Scientist: The target is a DUF3757 domain-containing protein from Pseudomonas: MTMEIKKVSAGIIAMLAVVGNAYATTMTCPAVASISQTKEGSGYAYVASAPDAKRWVGENPMAADDDLKKVHFKMASIQKEFVACDYEGKDDAAVRMSLKVMAKPVGKAWTGSICKNVSESVCTFE

The starting nanobody, numbered sequentially, is: DVQLVESGGGLVQPGGSLRLSCAASESFSSDQTTAWYRQGPGEQRELVAVIINPAKTKYADSVKGRFTISRDNAKNMVYLLMSNLRPEDTAVYYCNRSVNGPWGQGTQVTVSS

Structure prediction before any mutation:
């Protein structure tokens, strides 16, 4: 009597999805120098790296090619489903970067969900 | 994909005012730049106004001082208040959150005596 063993499901890929690392990652807004731009339509799109293979993204259809040379960090804002980073400079230059995360403020520099500072490194969140 | 729906267009006399509305088909936050564009008869679509963040707006020179873009975060709405309208403002108006995103049907604004 021959018993044919049906294929064992390939569902035994020994992959523990290491989901939800136990550690909160402390983050800040991207430094201006780390922001890349790409021409998009009449303006620019902006990208910067974030932890966990995420990306900061922004777009401004009225941006000039040299806006990143003119802006400096102004503030971080924590919203329900995202963090926004605002950069402003001369000639009405403005860039907003956002990251879709649920975050909370870290440290003393925050007034509620807003952190205004000259340096993004002061506005920490996790 | 979030679809933006434009409304509030109509026929108006020169010097008149209209307020256009931009609504998402689902709730959205203000994490993205939102812009108004317009396309007149036989013309290419042109950028009219952008709201980058709550404190920063920019306008095409042709509409500065007459048009105001704004956002109501409680209602998830972006508006374009158009004042002192001229016949050359006649166009289909569109709102969009991405230069490469899908376009809605727009709302017709006609300025004529």
């Amino acid at each position: 009597m021959t018993m044919e063993i049906k294929k064992v499901s390939a569902g035994i890929i020994a992959m523990l999805a290491v989901v939800g690392n136990a550690y909160a990652t402390t983050m800040t807004c991207p430094a201006v120098a780390s922001i890349s731009q790409t021409k998009e339509g009449s303006g620019y799109a902006y990208v910067a790296s974030a932890p966990d293979a995420k990306r900061w993204v922004g777009e401004n259809p009225m941006a000039a090619d040299d806006d990143l040379k003119k802006v400096h960090f102004k503030m971080a804002s924590i919203q329900k489903e995202f963090v926004a980073c605002d950069y402003e400079g001369k000639d009405d230059a403005a860039v907003r970067m956002s990251l879709k995360v649920m975050a909370k403020p870290v440290g003393k520099a925050w007034t509620g969900s807003i952190c205004k500072n000259v340096s993004e490194s002061v506005c920490t969140f996790e | 994909d979030v679809q933006l729906v434009e409304s509030g267009g109509g026929l108006v006399q020169p010097g008149g005012s209209l307020r256009l509305s931009c609504a998402a088909s689902e709730s959205f936050s203000s994490d993205q730049t939102t812009a108004w564009y317009r396309q007149g008869p036989g013309e290419q679509r042109e950028l009219v106004a952008v709201i980058i963040n709550p404190a920063k707006t920019k306008y095409a020179d042709s509409v500065k001082g007459r048009f105001t873009i704004s956002r109501d975060n409680a209602k998830n709405m972006v508006y374009l208040l158009m004042s002192n309208l001229r016949p050359e403002d006649t166009a289909v108006y569109y709102c969009n959150r991405s230069v490469n995103g899908p376009w809605g049907q727009g709302t017709q604004v006609t300025v004529s005596s």

Colleague: All structures and effects on binding here are computed predictions, not measurements.

Scientist: The first trial is K58R. Binder Lys58 rests against target Met62 and hydrogen-bonds to its backbone. Would this replacement make a poorer binder?

Colleague: No, one predicted to be about as good, so the start remains our reference. Arg58 adds a salt bridge to target Asp67 and contacts with Asp91 and Asp92. Binder Lys56 loses its bridge to Asp92, perhaps cancelling the gain.

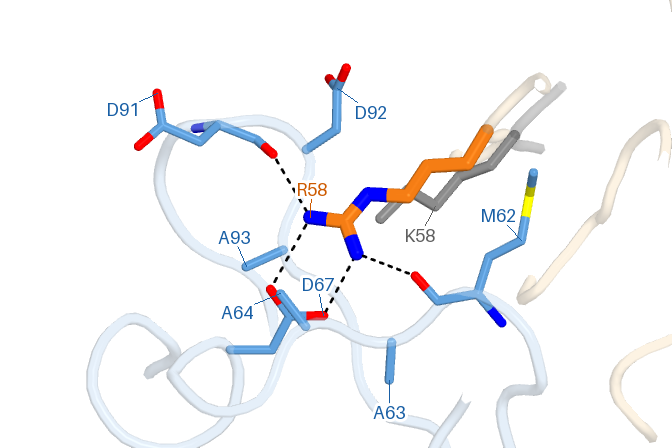
K58R, with the old side chain gray, the new one orange, and target residues including Met62, Asp67 and Asp92 blue. Only one of the repeated predictions is pictured each time, with dashes for its possible hydrogen bonds; the discussion ignores those that don't recur across predictions.

Scientist: Next come T33P, K56F, R97I and S98V. Binder Thr33 and Ser98 hydrogen-bond to target Glu59, which binder Arg97 grazes. Lys56 touches target Glu88 and Ala94 and pairs with Asp92. Is this a downgrade?

Colleague: Yes, a predicted downgrade. The hydrogen bonds to Glu59 and the salt bridge disappear. Losing polar partners probably hurts, though no single replacement can be blamed.

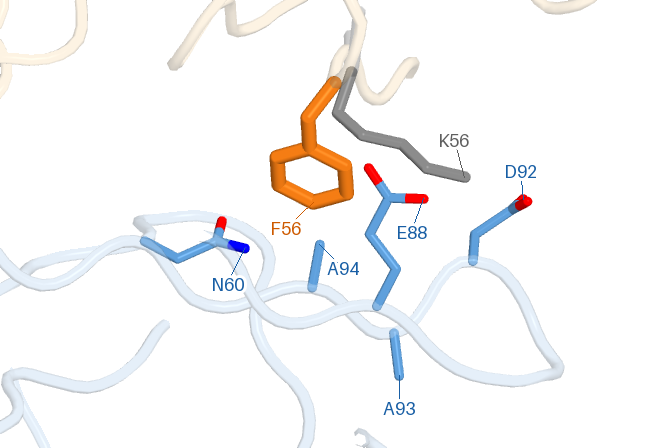
K56F beside target Glu88, Asp92 and Ala94.

Scientist: Binder Asn53 lies against target Asp86 and Arg96. Does N53E, with K56T at the lysine bridging to target Asp92, leave affinity intact?

Colleague: No, predicted affinity drops sharply, and the binder cannot be placed reliably. Adding an acid while removing a positive charge may suit this acidic patch poorly.

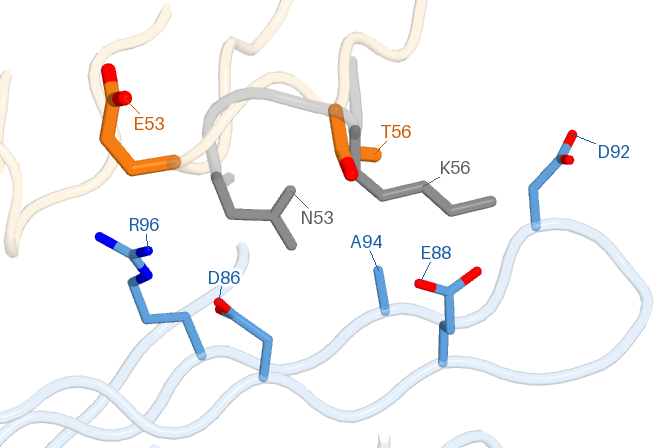
N53E and K56T with target Asp86, Glu88, Asp92 and Arg96.

Scientist: Binder Ile52 sits against target Asn60 and Ala94. Suppose I52R were present. Would binding weaken?

Colleague: Yes, greatly, in the prediction, and no dependable arrangement emerges. A long, charged side chain probably fits badly where isoleucine sat.

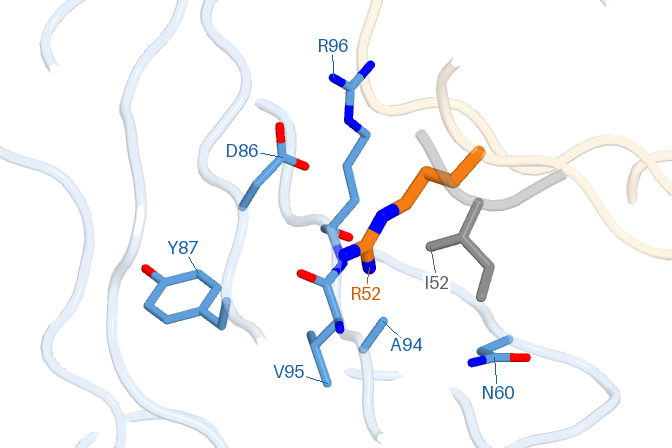
I52R laid onto the earlier pose, with target Asn60, Ala94 and Arg96.

Scientist: I52Y and N53K change the residues touching target Asn60, Ala94, Asp86 and Arg96. Should we consider that a downgrade?

Colleague: Yes, a large computed one, again with uncertain placement. Tyrosine may be too bulky, or lysine may repel Arg96.

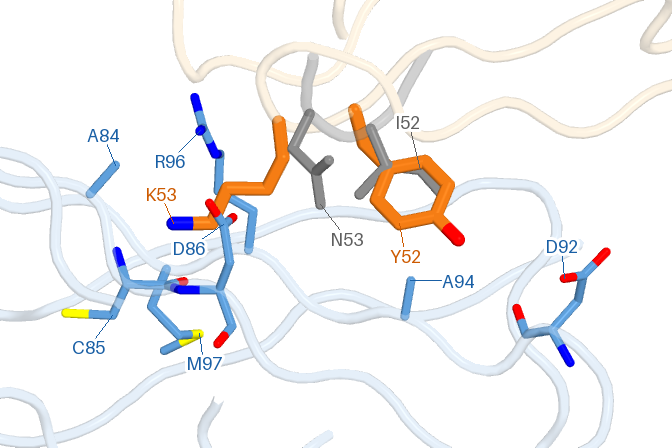
I52Y and N53K laid onto the earlier pose, with target Asp86, Ala94 and Arg96.

Scientist: Binder Ser29, in CDR1, only brushes target Phe82. Does S29F preserve affinity?

Colleague: Yes, predicted affinity is intact, and the reference stays. Phe29 finds no lasting partner, which may explain the indifference.

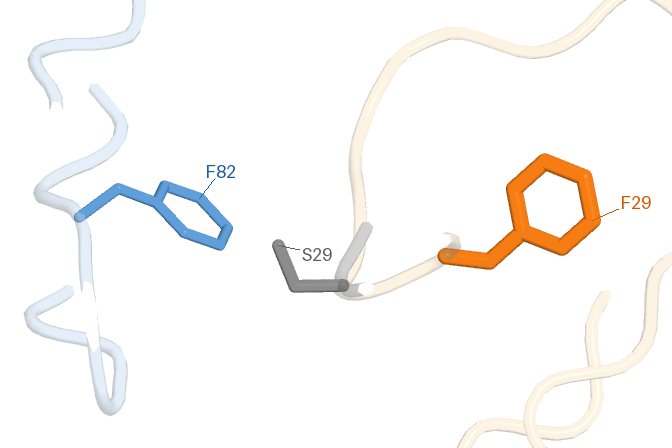
S29F near target Phe82.

Scientist: Binder Asp31 leans on target Phe82. Would D31G make a poorer binder?

Colleague: No, a better one by prediction, and it becomes the reference. The Gly31 backbone hydrogen-bonds to target Arg96, while binder Glu26 gains a salt bridge to target Lys100 but nears the like-charged Glu81. Glycine may let the loop settle more comfortably.

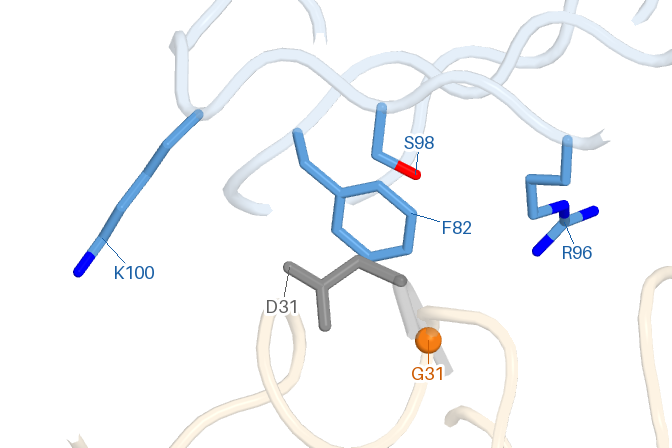
D31G with target Phe82, Arg96 and Lys100.

Scientist: Binder Lys56 still touches target Glu88 and Ala94 and pairs with Asp92. Is K56R a downgrade from this reference?

Colleague: Yes, a modelled downgrade. Arg56 keeps those contacts and adds a salt bridge to Glu88, so the contacts don't explain it.

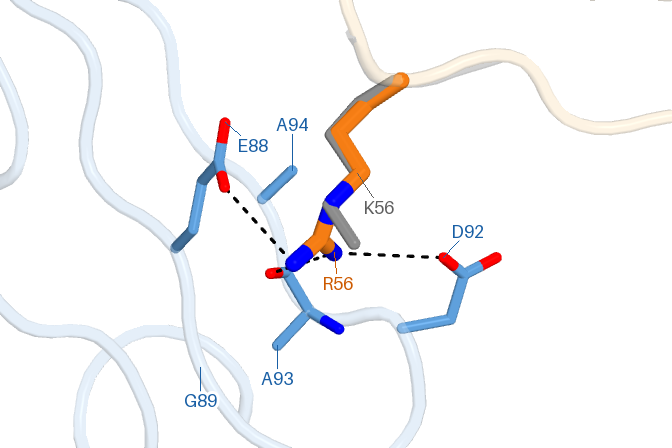
K56R beside target Glu88, Asp92 and Ala94.

Scientist: Now S30G, N53T, K56R and K58R. Binder Ser30 has no stable partner, Asn53 meets target Asp86 and Glu88, and the lysines span target Met62, Glu88, Asp92 and Ala94. Is affinity unchanged?

Colleague: No, predicted affinity increases, and all four carry forward. Thr53 nestles against Glu88, Arg56 forms a salt bridge with it, and the arginines hydrogen-bond to the target backbone at Met62, Gly89, Asp91 and Asp92. Neither arginine helped alone, so the gain may need the other replacements or the combination.

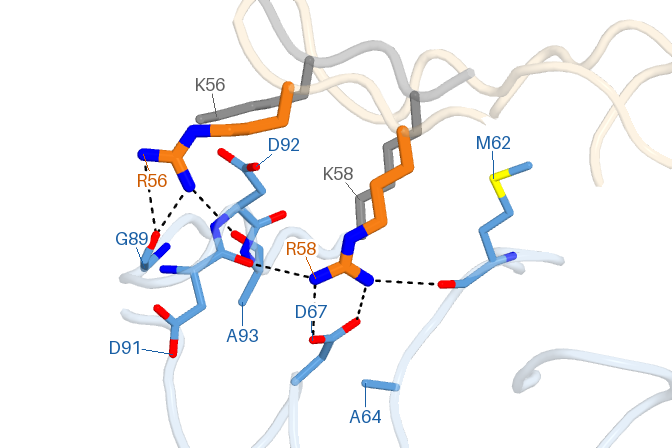
K56R and K58R with target Met62, Gly89, Asp91 and Asp92.

Scientist: Binder Ala55 skims target Glu88, and Arg58 holds the target backbone at Met62, Asp91 and Asp92. With A55Y and R58W, would binding be poorer?

Colleague: No, it is expected to be about as good, and the reference stands. Tyr55 hydrogen-bonds to target Lys116, possibly offsetting the bonds lost by Trp58, which simply rests on Met62.

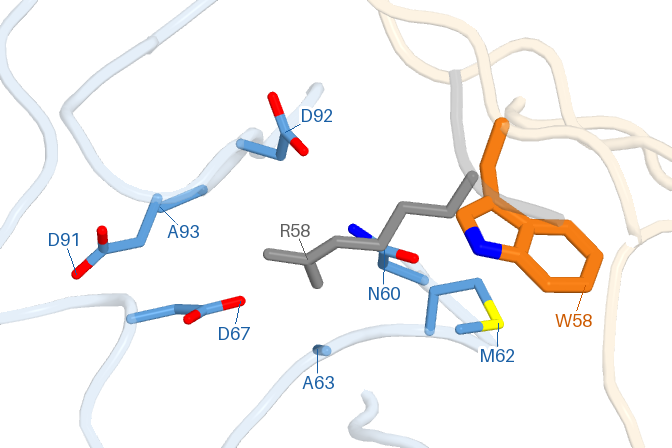
R58W with target Met62, Asp91 and Asp92.

Scientist: Take G31I, T53S, R56K and R58K. Binder Gly31 now grazes target Phe82, Arg96 and Ser98, Thr53 meets target Asp86 and Glu88, and both arginines reach the target's Asp92 loop. A downgrade?

Colleague: Yes, as predicted. Ser53 keeps the hydrogen bond to Glu88 but packs less, the lysines lose backbone bonds to target Met62, Gly89 and Asp91, and Ile31 hardly reaches Arg96. Any of these could contribute.

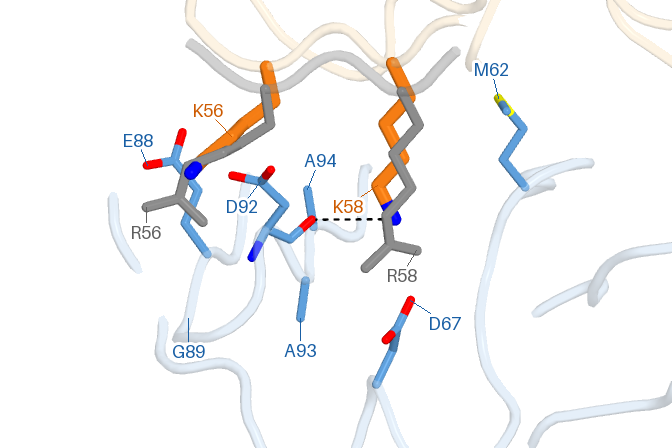
R56K and R58K with target Met62, Glu88 and Asp92.

Scientist: G30S and G31L replace glycines with little target contact, while R56K and R58K replace the arginines on that same loop. Does affinity hold?

Colleague: No, computed affinity drops. Ser30 reaches target Phe82, but Leu31 finds no steady partner, and Lys56 lacks the bridge to target Glu88. Lost glycine flexibility may also matter.

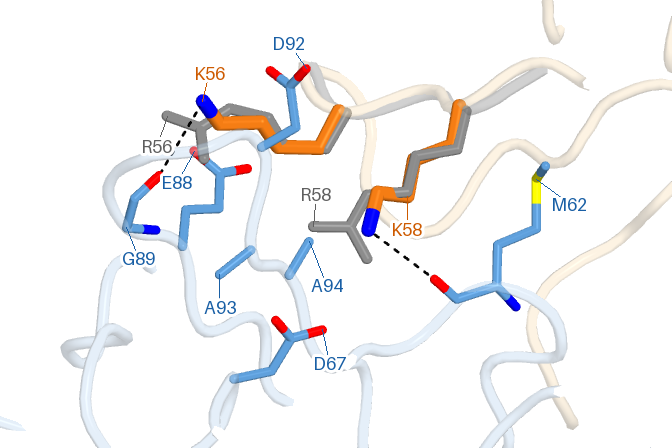
R56K and R58K near target Met62, Glu88 and Gly89.

Scientist: Suppose G31D and T53G accompany R56K and R58K, altering the light touch on target Arg96, the hold on Asp86 and Glu88, and those loop contacts. A poorer binder?

Colleague: Yes, predicted to be poorer. Asp31 bonds with target Gln79 and Arg96, but Gly53 loses Glu88, and binder Thr33 loses its bond to target Glu59. The losses apparently outweigh the gains.

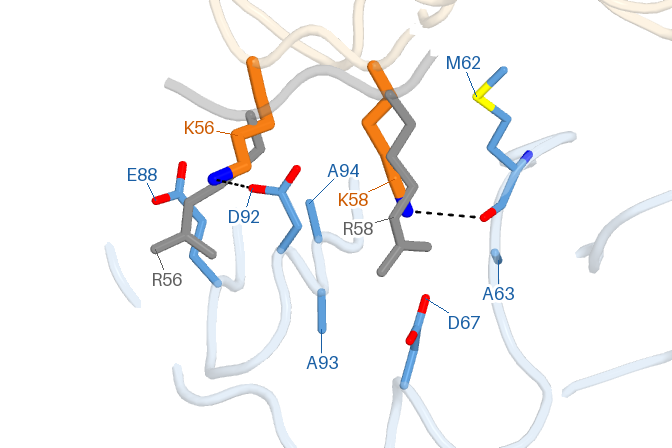
R56K and R58K beside target Met62, Asp92 and Ala94.

Scientist: Next are A55S and V99E. Binder Ala55 skims target Glu88, and Val99, in CDR3, bonds through its backbone to target Glu59. Is this a downgrade?

Colleague: No, a predicted upgrade and the new reference. Ser55 hydrogen-bonds to Glu88, while Glu99 lies against target Gly41 and Pro61 and hydrogen-bonds to Ser42. Either new polar attachment could be responsible.

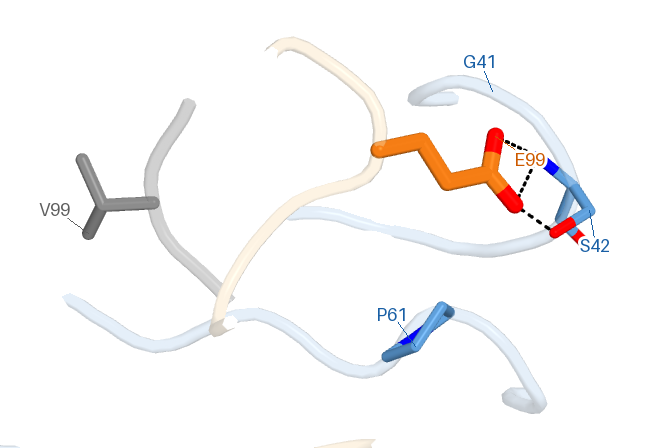
V99E, with the old binder laid onto the new pose, beside target Gly41, Ser42 and Pro61.

Scientist: Consider S29F, Q32G, Y59L and N100R. Binder Ser29 has no steady partner, Gln32 and Tyr59 brush target Ser98 and Met62 respectively, and Asn100 hydrogen-bonds to target Glu40. Does affinity stay the same?

Colleague: No, modelled affinity rises, making this the reference. Arg100 forms a salt bridge with Glu40, while the other new residues touch little. Binder Glu26 gains bonds to the target backbone at Lys80 and Glu81, as binder Phe28 loses its packing. Charge pairing or a rearranged CDR1 may account for it.

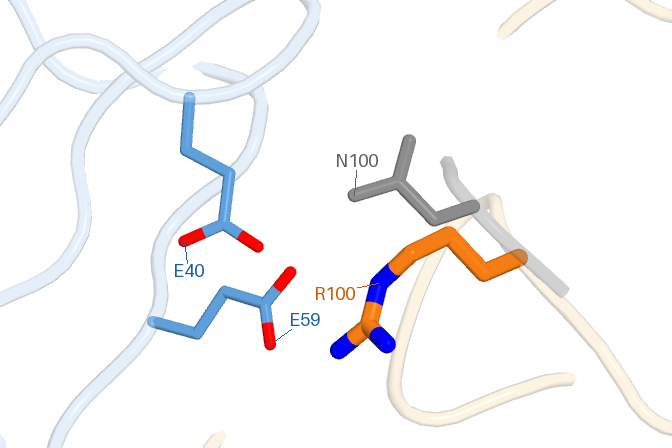
N100R with target Glu40 and Glu59.

Scientist: Binder Arg56 bridges to target Glu88, touches Asp92 and Ala94, and bonds to the backbone of Gly89 and Ala93. Would R56Y make a poorer binder?

Colleague: Yes, far poorer by prediction. Tyr56 keeps the packing and the Gly89 bond but loses the salt bridge, and binder Arg58 loses bonds to target Met62, Asp67 and Asp91. This acidic patch probably prefers a positive charge to a ring.

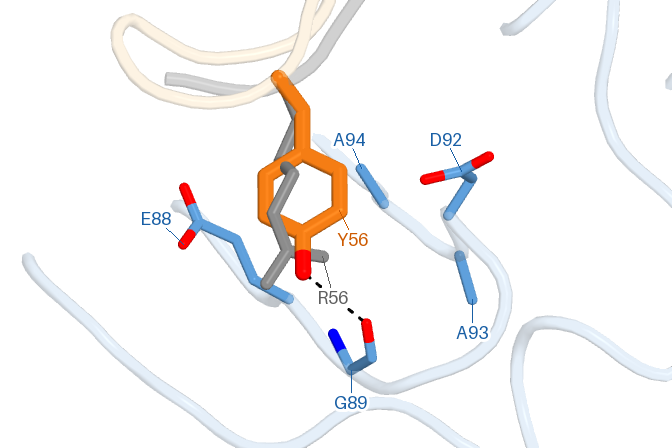
R56Y with target Glu88, Gly89 and Asp92.

Scientist: What about G30T, T53N, S55T and L59I? The binder's Gly30 backbone bonds to target Ser98, Thr53 and Ser55 bond to target Glu88, and Leu59 grazes target Met62. A downgrade?

Colleague: Yes, a computed downgrade. The Glu88 hydrogen bonds survive, but Asn53 packs less, Thr30 loses Ser98, and binder Glu26 releases the target backbone. A shifted CDR1 is one plausible cause.

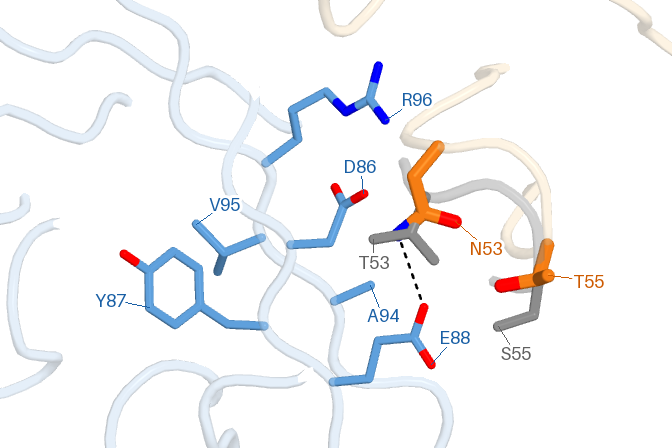
T53N and S55T with target Asp86 and Glu88.

Scientist: Does R56K, replacing the arginine that pairs with target Glu88, leave affinity intact?

Colleague: Yes, predicted affinity is intact, and the reference keeps arginine. Lys56 lacks that bridge but retains the packing and bonds to the target backbone at Gly89 and Asp91, while binder Arg58 pairs with target Asp92. Positive charge seems to matter more than a particular bridge.

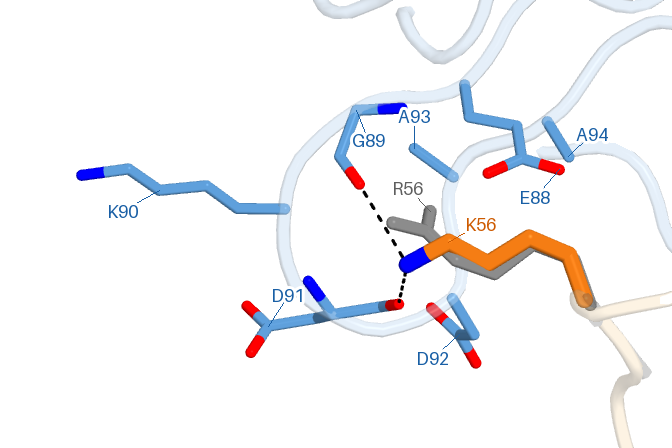
R56K with target Glu88, Gly89, Asp91 and Asp92.

Scientist: Which design is best overall?

Colleague: The one carrying S29F, S30G, D31G, Q32G, N53T, A55S, K56R, K58R, Y59L, V99E and N100R. Its interface is confidently modelled, and it is predicted to bind far better than the start: DVQLVESGGGLVQPGGSLRLSCAASESFFGGGTTAWYRQGPGEQRELVAVIITPSRTRLADSVKGRFTISRDNAKNMVYLLMSNLRPEDTAVYYCNRSERGPWGQGTQVTVSS

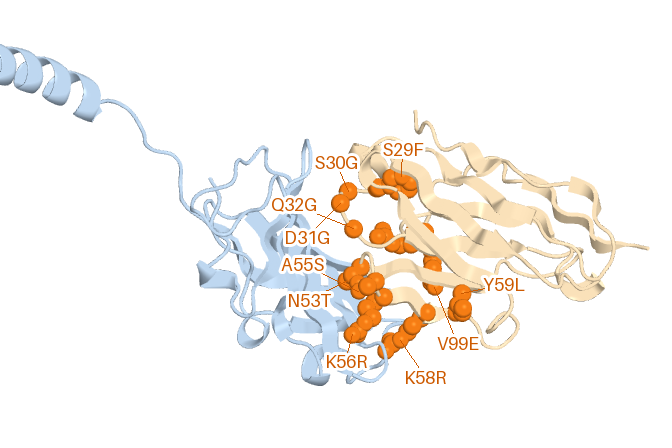
The final complex, with the target pale blue, the binder pale orange and side chains that differ from the start as orange spheres.

Scientist: What does this target want from a binder?

Colleague: The predictions favor a CDR2 matched to the acidic surface around target Glu88 and Asp92. That means lysine or arginine at binder position 56, small hydroxyl side chains at 53 and 55, and a compact hydrophobic Ile52 against target Ala94 and Val95. Binder position 58 bonds to the target backbone but seems more tolerant.

In CDR1 they favor glycine at 31, with glycines at 30 and 32 supported only in combinations. Binder Thr33 holds the backbone of target Glu59, while Leu47 and Val50 cover target Pro61 and Met62. In CDR3, Glu99 and Arg100 meet target Ser42 and Glu40, though neither is tested alone.

The predictions argue against arginine at binder position 52 and tyrosine at 56, and, less certainly, against a ring at 52, charge at 53 or bulk at 31.